Researcher: The target is ZapA, a bacterial cell division protein. Its sequence is: MSREIEVQITGKKFVFQLADDVQPEEFLQVVEYVENKINKIKSRMNELDSLKLGLLTSINIAQDLFSLKKENEKLAQILGRIDTLLSPESEDGKLTVSLSS

The starting binder is a nanobody: EVQLLESGGGLVQPGGSLRLSCAASGRTSSIKAYGWFRQAPGKGREFVATISTRTTLTYYGDSVKGRFTISRDNSKNTAYLQMNSLRAEDTAVYYCAANDGEDGVSISESGYAYWGQGTQVTVSS

Co-folded model of the target and the binder:
Amino acid sequence: MSREIEVQITGKKFVFQLADDVQPEEFLQVVEYVENKINKIKSRMNELDSLKLGLLTSINIAQDLFSLKKENEKLAQILGRIDTLLSPESEDGKLTVSLSS
Amino acid sequence: EVQLLESGGGLVQPGGSLRLSCAASGRTSSIKAYGWFRQAPGKGREFVATISTRTTLTYYGDSVKGRFTISRDNSKNTAYLQMNSLRAEDTAVYYCAANDGEDGVSISESGYAYWGQGTQVTVSS
């Protein structure tokens, strides 16, 4: 069952429907993250209308997402290097250690 | 370190109002959120309200929504809880809490690193 949550964002009240697998605390952290991004854009730019502000905020969040995706790719490469270094000697044709996520 | 000192508790009749204050001292620039919790006799500690120091985000427990208002004044390093339309079930020790972690606001006790000593609120006819 969905649950309603009332939060204040940019000084205005909003009501959201949360899916059962979304914890209220996690959602509150997402909301604070978004408003913090909005505030940073406002501090750097003059007289943005709501559409431009929303678009710039969305792009900024997407940049964070893609940066995190790149970091995850680097971590996967590091784990691959560790897996290669942990490969056993090829004596007696034995043992490969595989790491999977 | 952060120290928290609550004030404003007392005895009030049902339907009345009280305003609690929570003055922070020490390394207060690190505070990212304030929270209010309460504990009635023989019960566990219940989340009341939380406020971000960085944004306008506020959130309330269901039992107090519409009656209580959390606010803060960062220049005074103080959080407030305005309690209106008080009921007997609001009788409890009220605790101020603060979080200096980047996660900010929380509805759980474990989300707050610093706690005040509590202030008693008693609602009785």

Where does it sit?

Modeller: Against a helical stretch of the target, from P24 to N39, and the strand from I5 to I9, followed by loop residue T10. Numbering is sequential along each chain, rather than by an antibody scheme. All structures and binding outcomes here are computational estimates, and none has been measured. Each mutant is compared with the template, the best design so far.

Researcher: What does I107A+S108G do to binding?

Modeller: It greatly weakens predicted binding. In the binder's CDR3, I107 rests against target E25, which S108 only grazes. The mutant has no reliable bound arrangement. Lost packing is a plausible cause, though the two mutations cannot be separated.

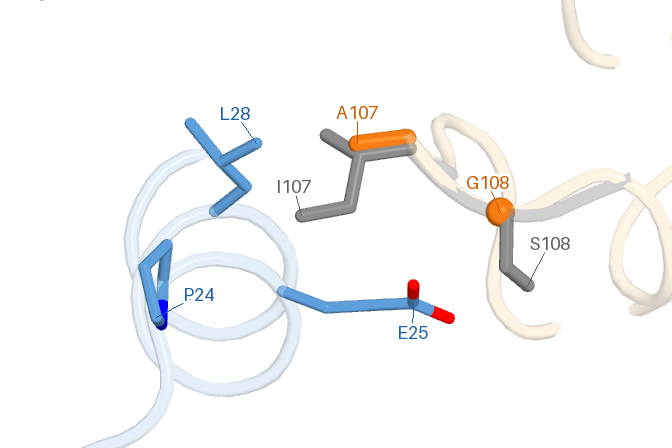
I107A+S108G overlaid on the template's pose near target P24, E25 and L28, with old side chains gray, new ones orange and target residues blue. Dashes in these pictures mark polar contacts in a single prediction; only those that persist from model to model count as bonds in the text.

Researcher: Is S52N+Y59E expected to increase affinity?

Modeller: No, a large decrease is expected. In CDR2, S52 hydrogen-bonds to target E32, and Y59 lies against target I5 and L28. The mutant cannot be placed with confidence. Glutamate probably suits those nonpolar neighbours poorly, but S52N may contribute too.

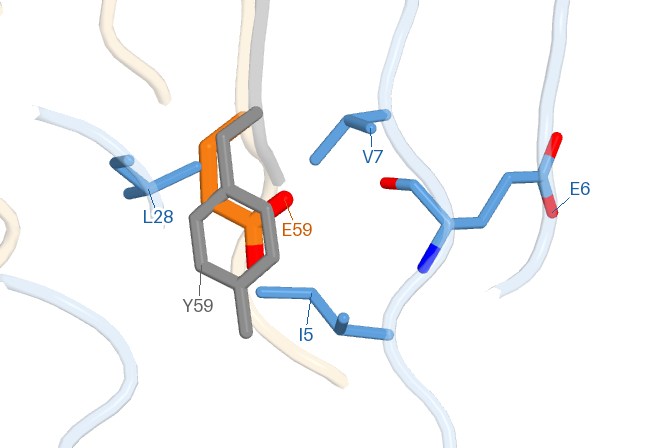
Y59E overlaid on the template's pose, beside target I5, E6, V7 and L28.

Researcher: Which direction does affinity move with Y59W?

Modeller: Sharply downward, in the prediction. Tyrosine's fit against target I5 and L28 gives way to an uncertain placement. Tryptophan is aromatic too, but may be too bulky here.

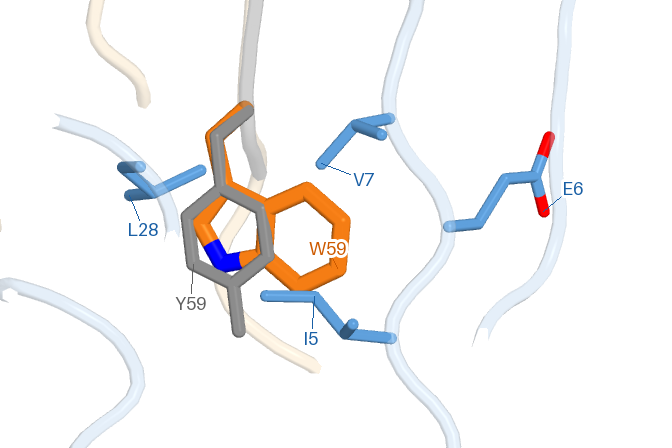
Y59W superimposed on the template's pose, with target I5, E6, V7 and L28.

Researcher: Is S106Y likely to harm binding?

Modeller: No, it is predicted to help, and this mutant becomes the template. The CDR3 serine's hydrogen bond to target E25 is exchanged for tyrosine packing on that residue. The binder also gains hydrogen bonds from T55 to target E32 and from the V105 backbone to target Q29, while I107 reaches target P24. The broad ring may help seat the loop.

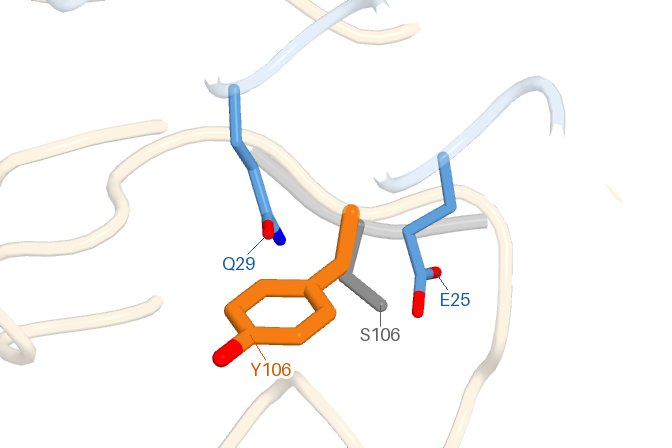
S106Y beside target E25 and Q29.

Researcher: How would you describe the impact of N99S+D103G?

Modeller: Positive, by the prediction, so both CDR3 mutations join the template. Position 99 has no persistent target contact before or after. D103 leans on target Q29, whereas glycine only brushes Q29 and E32, and binder V105 now packs against both. Removing a negative charge near an acidic helix may help, but neither mutation is tested alone.

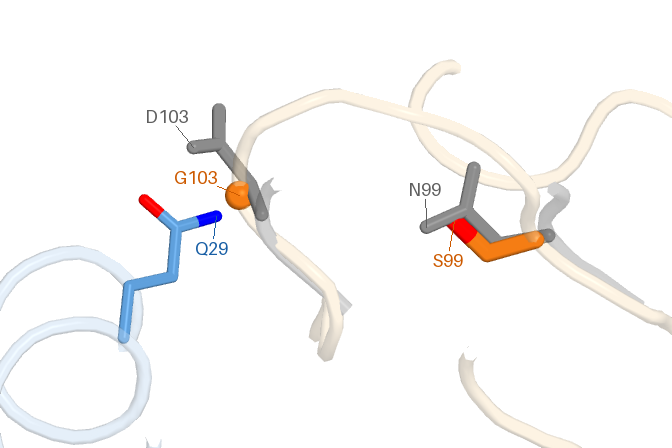
N99S+D103G with target Q29.

Researcher: Does Y106M make this a better binder?

Modeller: No, it is predicted to be a worse one. Methionine still lies against target E25, but binder V105 loses its backbone hydrogen bond to target Q29 and its packing on Q29 and E32. A flexible chain may support the loop less well than a ring.

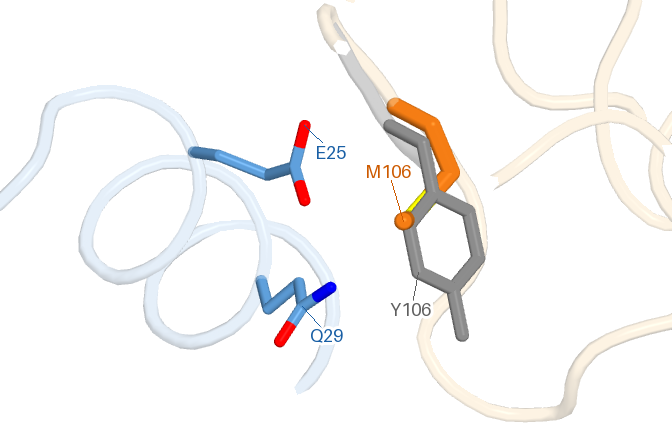
Y106M beside target E25 and Q29.

Researcher: What does Y59I do to binding?

Modeller: It weakens modelled binding severely. Tyrosine covers target I5, E6 and L28, while isoleucine meets V7 and L28. Binder V105 also loses its hold on target Q29. The shorter, branched side chain seems unable to cover the same surface, despite being hydrophobic.

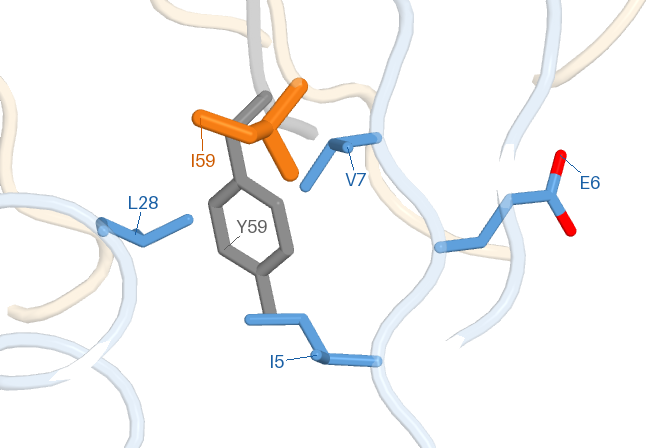
Y59I among target I5, E6, V7 and L28.

Researcher: Is L57A+Y106F expected to raise affinity?

Modeller: No, a steep drop is expected. In CDR2, L57 sits against target V7 and E32, but alanine merely skims Q8 and E35. The backbone hydrogen bond between binder T58 and target Q8 also disappears. Phenylalanine keeps the packing on target E25, which points toward L57A without proving it responsible.

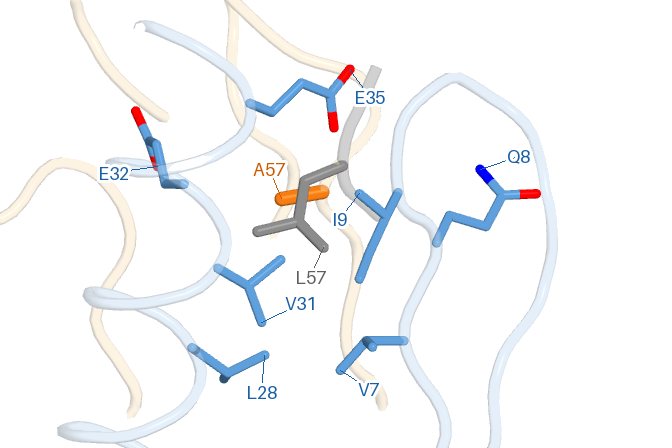
L57A with target V7, Q8, V31, E32 and E35.

Researcher: Which way does affinity move with V105A?

Modeller: Far downward, as computed. This CDR3 valine nestles against target L28, Q29 and E32, with its backbone bonded to Q29. With alanine, no dependable pose emerges, suggesting that valine's two extra carbons help anchor the loop on the helix.

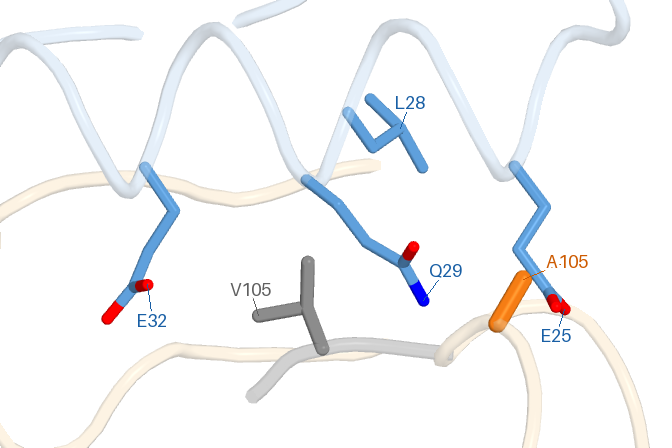
V105A overlaid on the template's pose, near target E25, L28, Q29 and E32.

Researcher: Is Y59R likely to be harmful?

Modeller: Yes, it is predicted to be very harmful. Arginine keeps contact with target I5 and L28 and replaces packing on E6 with a hydrogen bond to its backbone. Binder K65 even gains a salt bridge to target E6. These contacts don't explain the drop, though the flat ring may simply fit better.

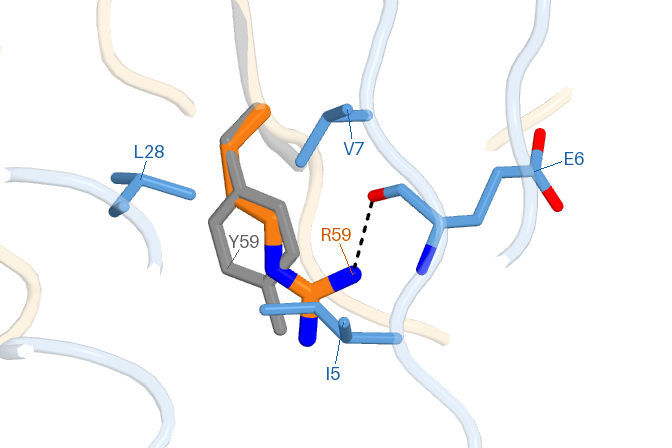
Y59R among target I5, E6, V7 and L28.

Researcher: How would you describe the impact of T58I?

Modeller: Positive, as modelled, and it is carried into the template. This CDR2 position keeps its backbone-to-backbone hydrogen bond with target Q8 and now packs against Q8 too. Binder L57 regains target V31 and T55 bonds to target E32 again, although R54 loses its salt bridge to E32. Isoleucine favors strand geometry, as threonine does, and probably helps by adding nonpolar surface.

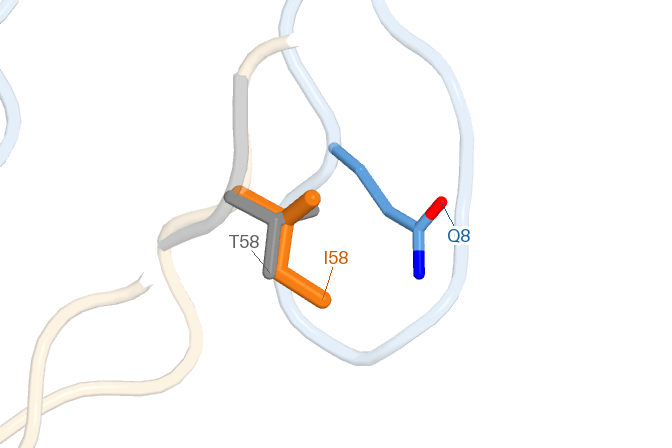
T58I beside target Q8.

Researcher: Does I107L+S108G make it a better binder?

Modeller: No, predicted binding is about the same, so the template stays. Leucine covers target P24, E25 and L28 just as isoleucine does, and both positions keep their backbone hydrogen bonds to E25. The serine's side-chain bond to E25 goes, as does some packing by binder V105, at no clear net cost. Since I107A+S108G fares so badly in the starting design, bulk at 107 probably matters more than the hydroxyl at 108.

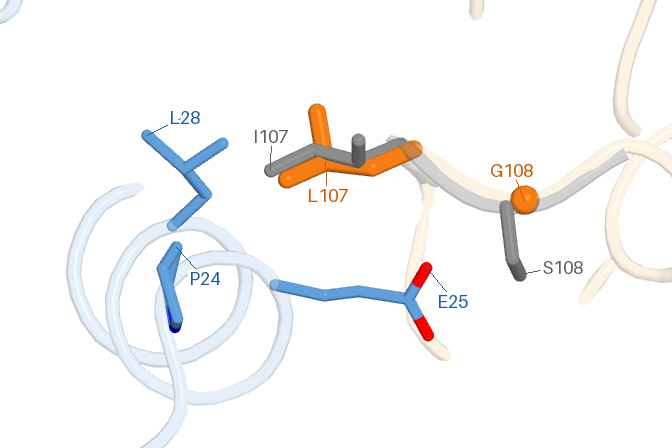
I107L+S108G with target P24, E25 and L28.

Researcher: What does T56N do to binding?

Modeller: It is predicted to weaken it. In CDR2, T56 hydrogen-bonds to the backbone of target T10, bonds to E35 through both side chain and backbone, and packs on both residues. Asparagine retains only the T10 packing. Its amide apparently cannot reproduce the geometry of threonine's hydroxyl.

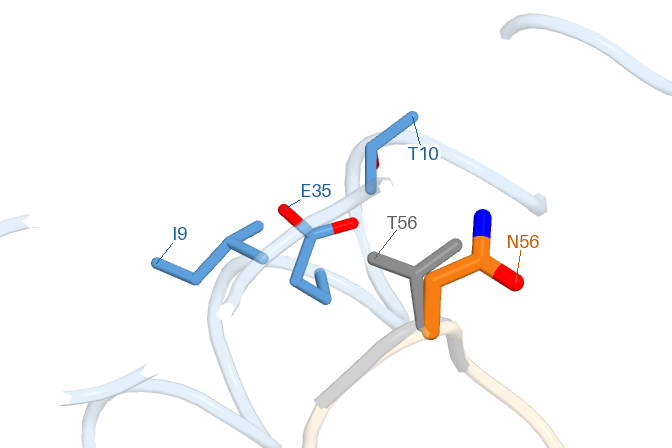
T56N beside target I9, T10 and E35.

Researcher: Is L57R+Y106N expected to increase affinity?

Modeller: No, a large decrease is expected. Binder L57 contacts target V7, V31 and E32, and Y106 contacts target E25, but the mutant finds no convincing placement. Putting a charge beside two valines could be costly, as could losing the ring.

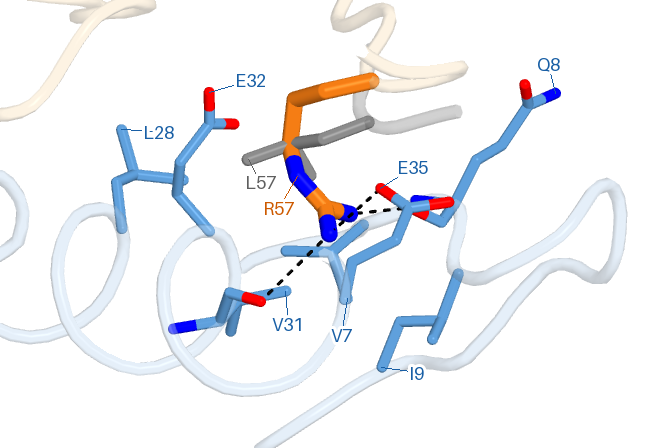
L57R with target V7, L28, V31, E32 and E35.

Researcher: Which direction does affinity take with L57Q+G103V?

Modeller: Steeply downward, in the model. Glutamine hydrogen-bonds to target E32 and the L28 backbone but leaves V7, while valine packs on target Q29, which glycine only brushes. Binder I58 loses both its backbone bond and its packing with target Q8. The new polar contacts may not repay that disrupted strand pairing, though either mutation could be responsible.

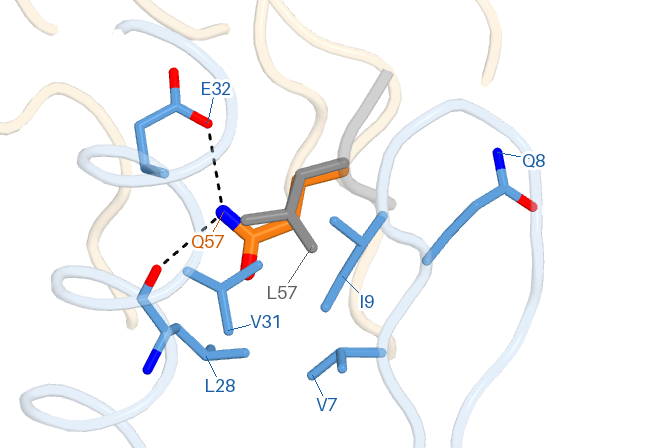
L57Q with target V7, Q8, L28, V31 and E32.

Researcher: Is I107H likely to harm binding?

Modeller: Yes, severe harm is predicted. Isoleucine lies across target P24, E25 and L28, whereas the histidine mutant has no trustworthy pose. A polar, flat ring probably matches the proline and leucine less well than an aliphatic chain does.

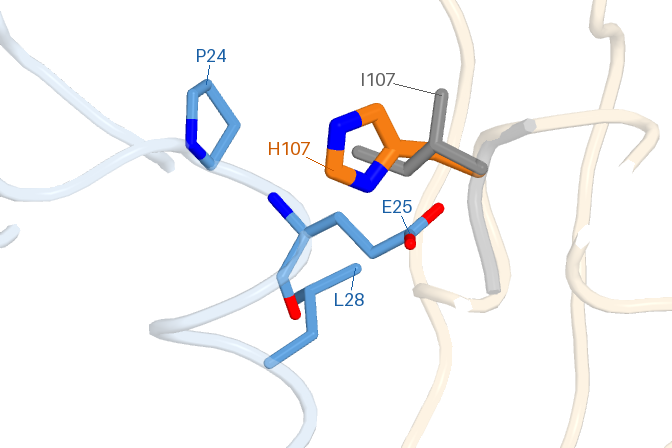
I107H superimposed on the template's pose, near target P24, E25 and L28.

Researcher: How would you describe the impact of T56K+I107N?

Modeller: Strongly negative, by the prediction. It replaces both the threonine bonded to target T10 and E35 and the isoleucine covering target P24, E25 and L28, and no reliable complex results. Lysine complements E35 in charge but may be too long, and asparagine offers little nonpolar surface. Their separate effects are unknown.

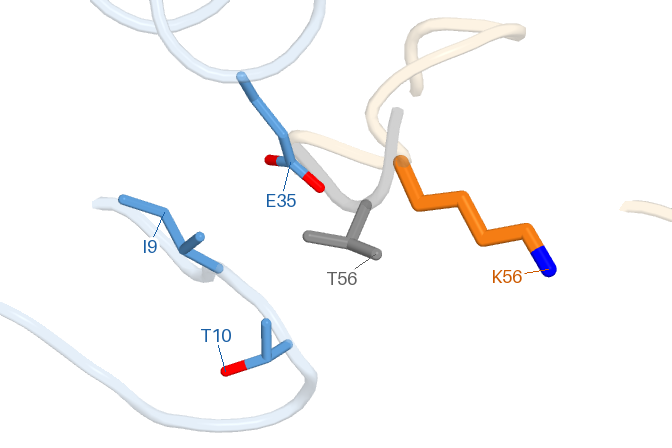
T56K overlaid on the template's pose, beside target I9, T10 and E35.

Researcher: Does L57I+Y106I make it a better binder?

Modeller: No, a worse one is predicted. Binder I57 keeps target V31 but trades V7 and E32 for I9. Binder I106 still touches target E25, yet V105 loses its contacts with target Q29 and E32. That echoes Y106M and suggests the ring supports its neighbour, although L57I may share the blame.

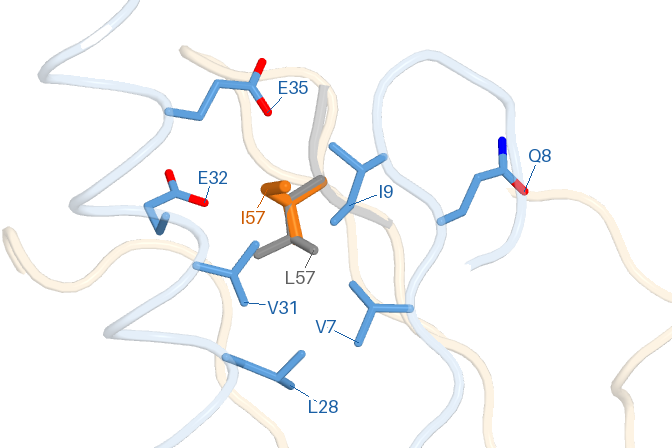
L57I with target V7, I9, V31 and E32.

Researcher: Which design comes out best overall?

Modeller: The one carrying T58I+N99S+D103G+S106Y. It is predicted to bind far better than the start, with a confidently modelled interface. Its sequence is: EVQLLESGGGLVQPGGSLRLSCAASGRTSSIKAYGWFRQAPGKGREFVATISTRTTLIYYGDSVKGRFTISRDNSKNTAYLQMNSLRAEDTAVYYCAASDGEGGVYISESGYAYWGQGTQVTVSS

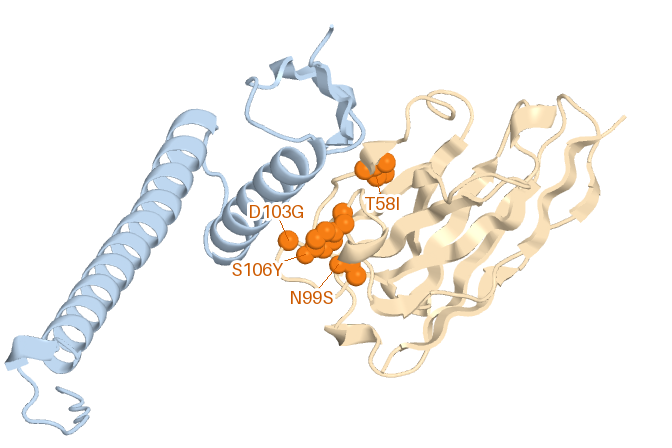
The final complex, with the target pale blue, the binder pale orange and side chains that differ from the start as orange spheres.

Researcher: So what does this target want from a binder?

Modeller: The predictions favor a CDR2 that bridges the target's strand and helix. Small hydroxyl residues supply hydrogen bonds, S52 and T55 to target E32, and T56 to target T10 and E35. Leucine at 57 covers target V7 and V31, isoleucine at 58 pairs with and packs on target Q8, and tyrosine at 59 spans target I5, E6 and L28. Every mutant replacing that tyrosine fares far worse.

In CDR3, they favor packing along the helix: valine at 105, tyrosine at 106, and isoleucine or probably leucine at 107, with backbone hydrogen bonds to target Q29 and E25. Serine at 99 and glycine at 103 are favored as a pair.

They argue against shrinking binder positions 57, 105 or 107, and against polar or charged residues at 57 or 107. Although the site is acidic, close-fitting side chains appear to serve it better than added positive charge.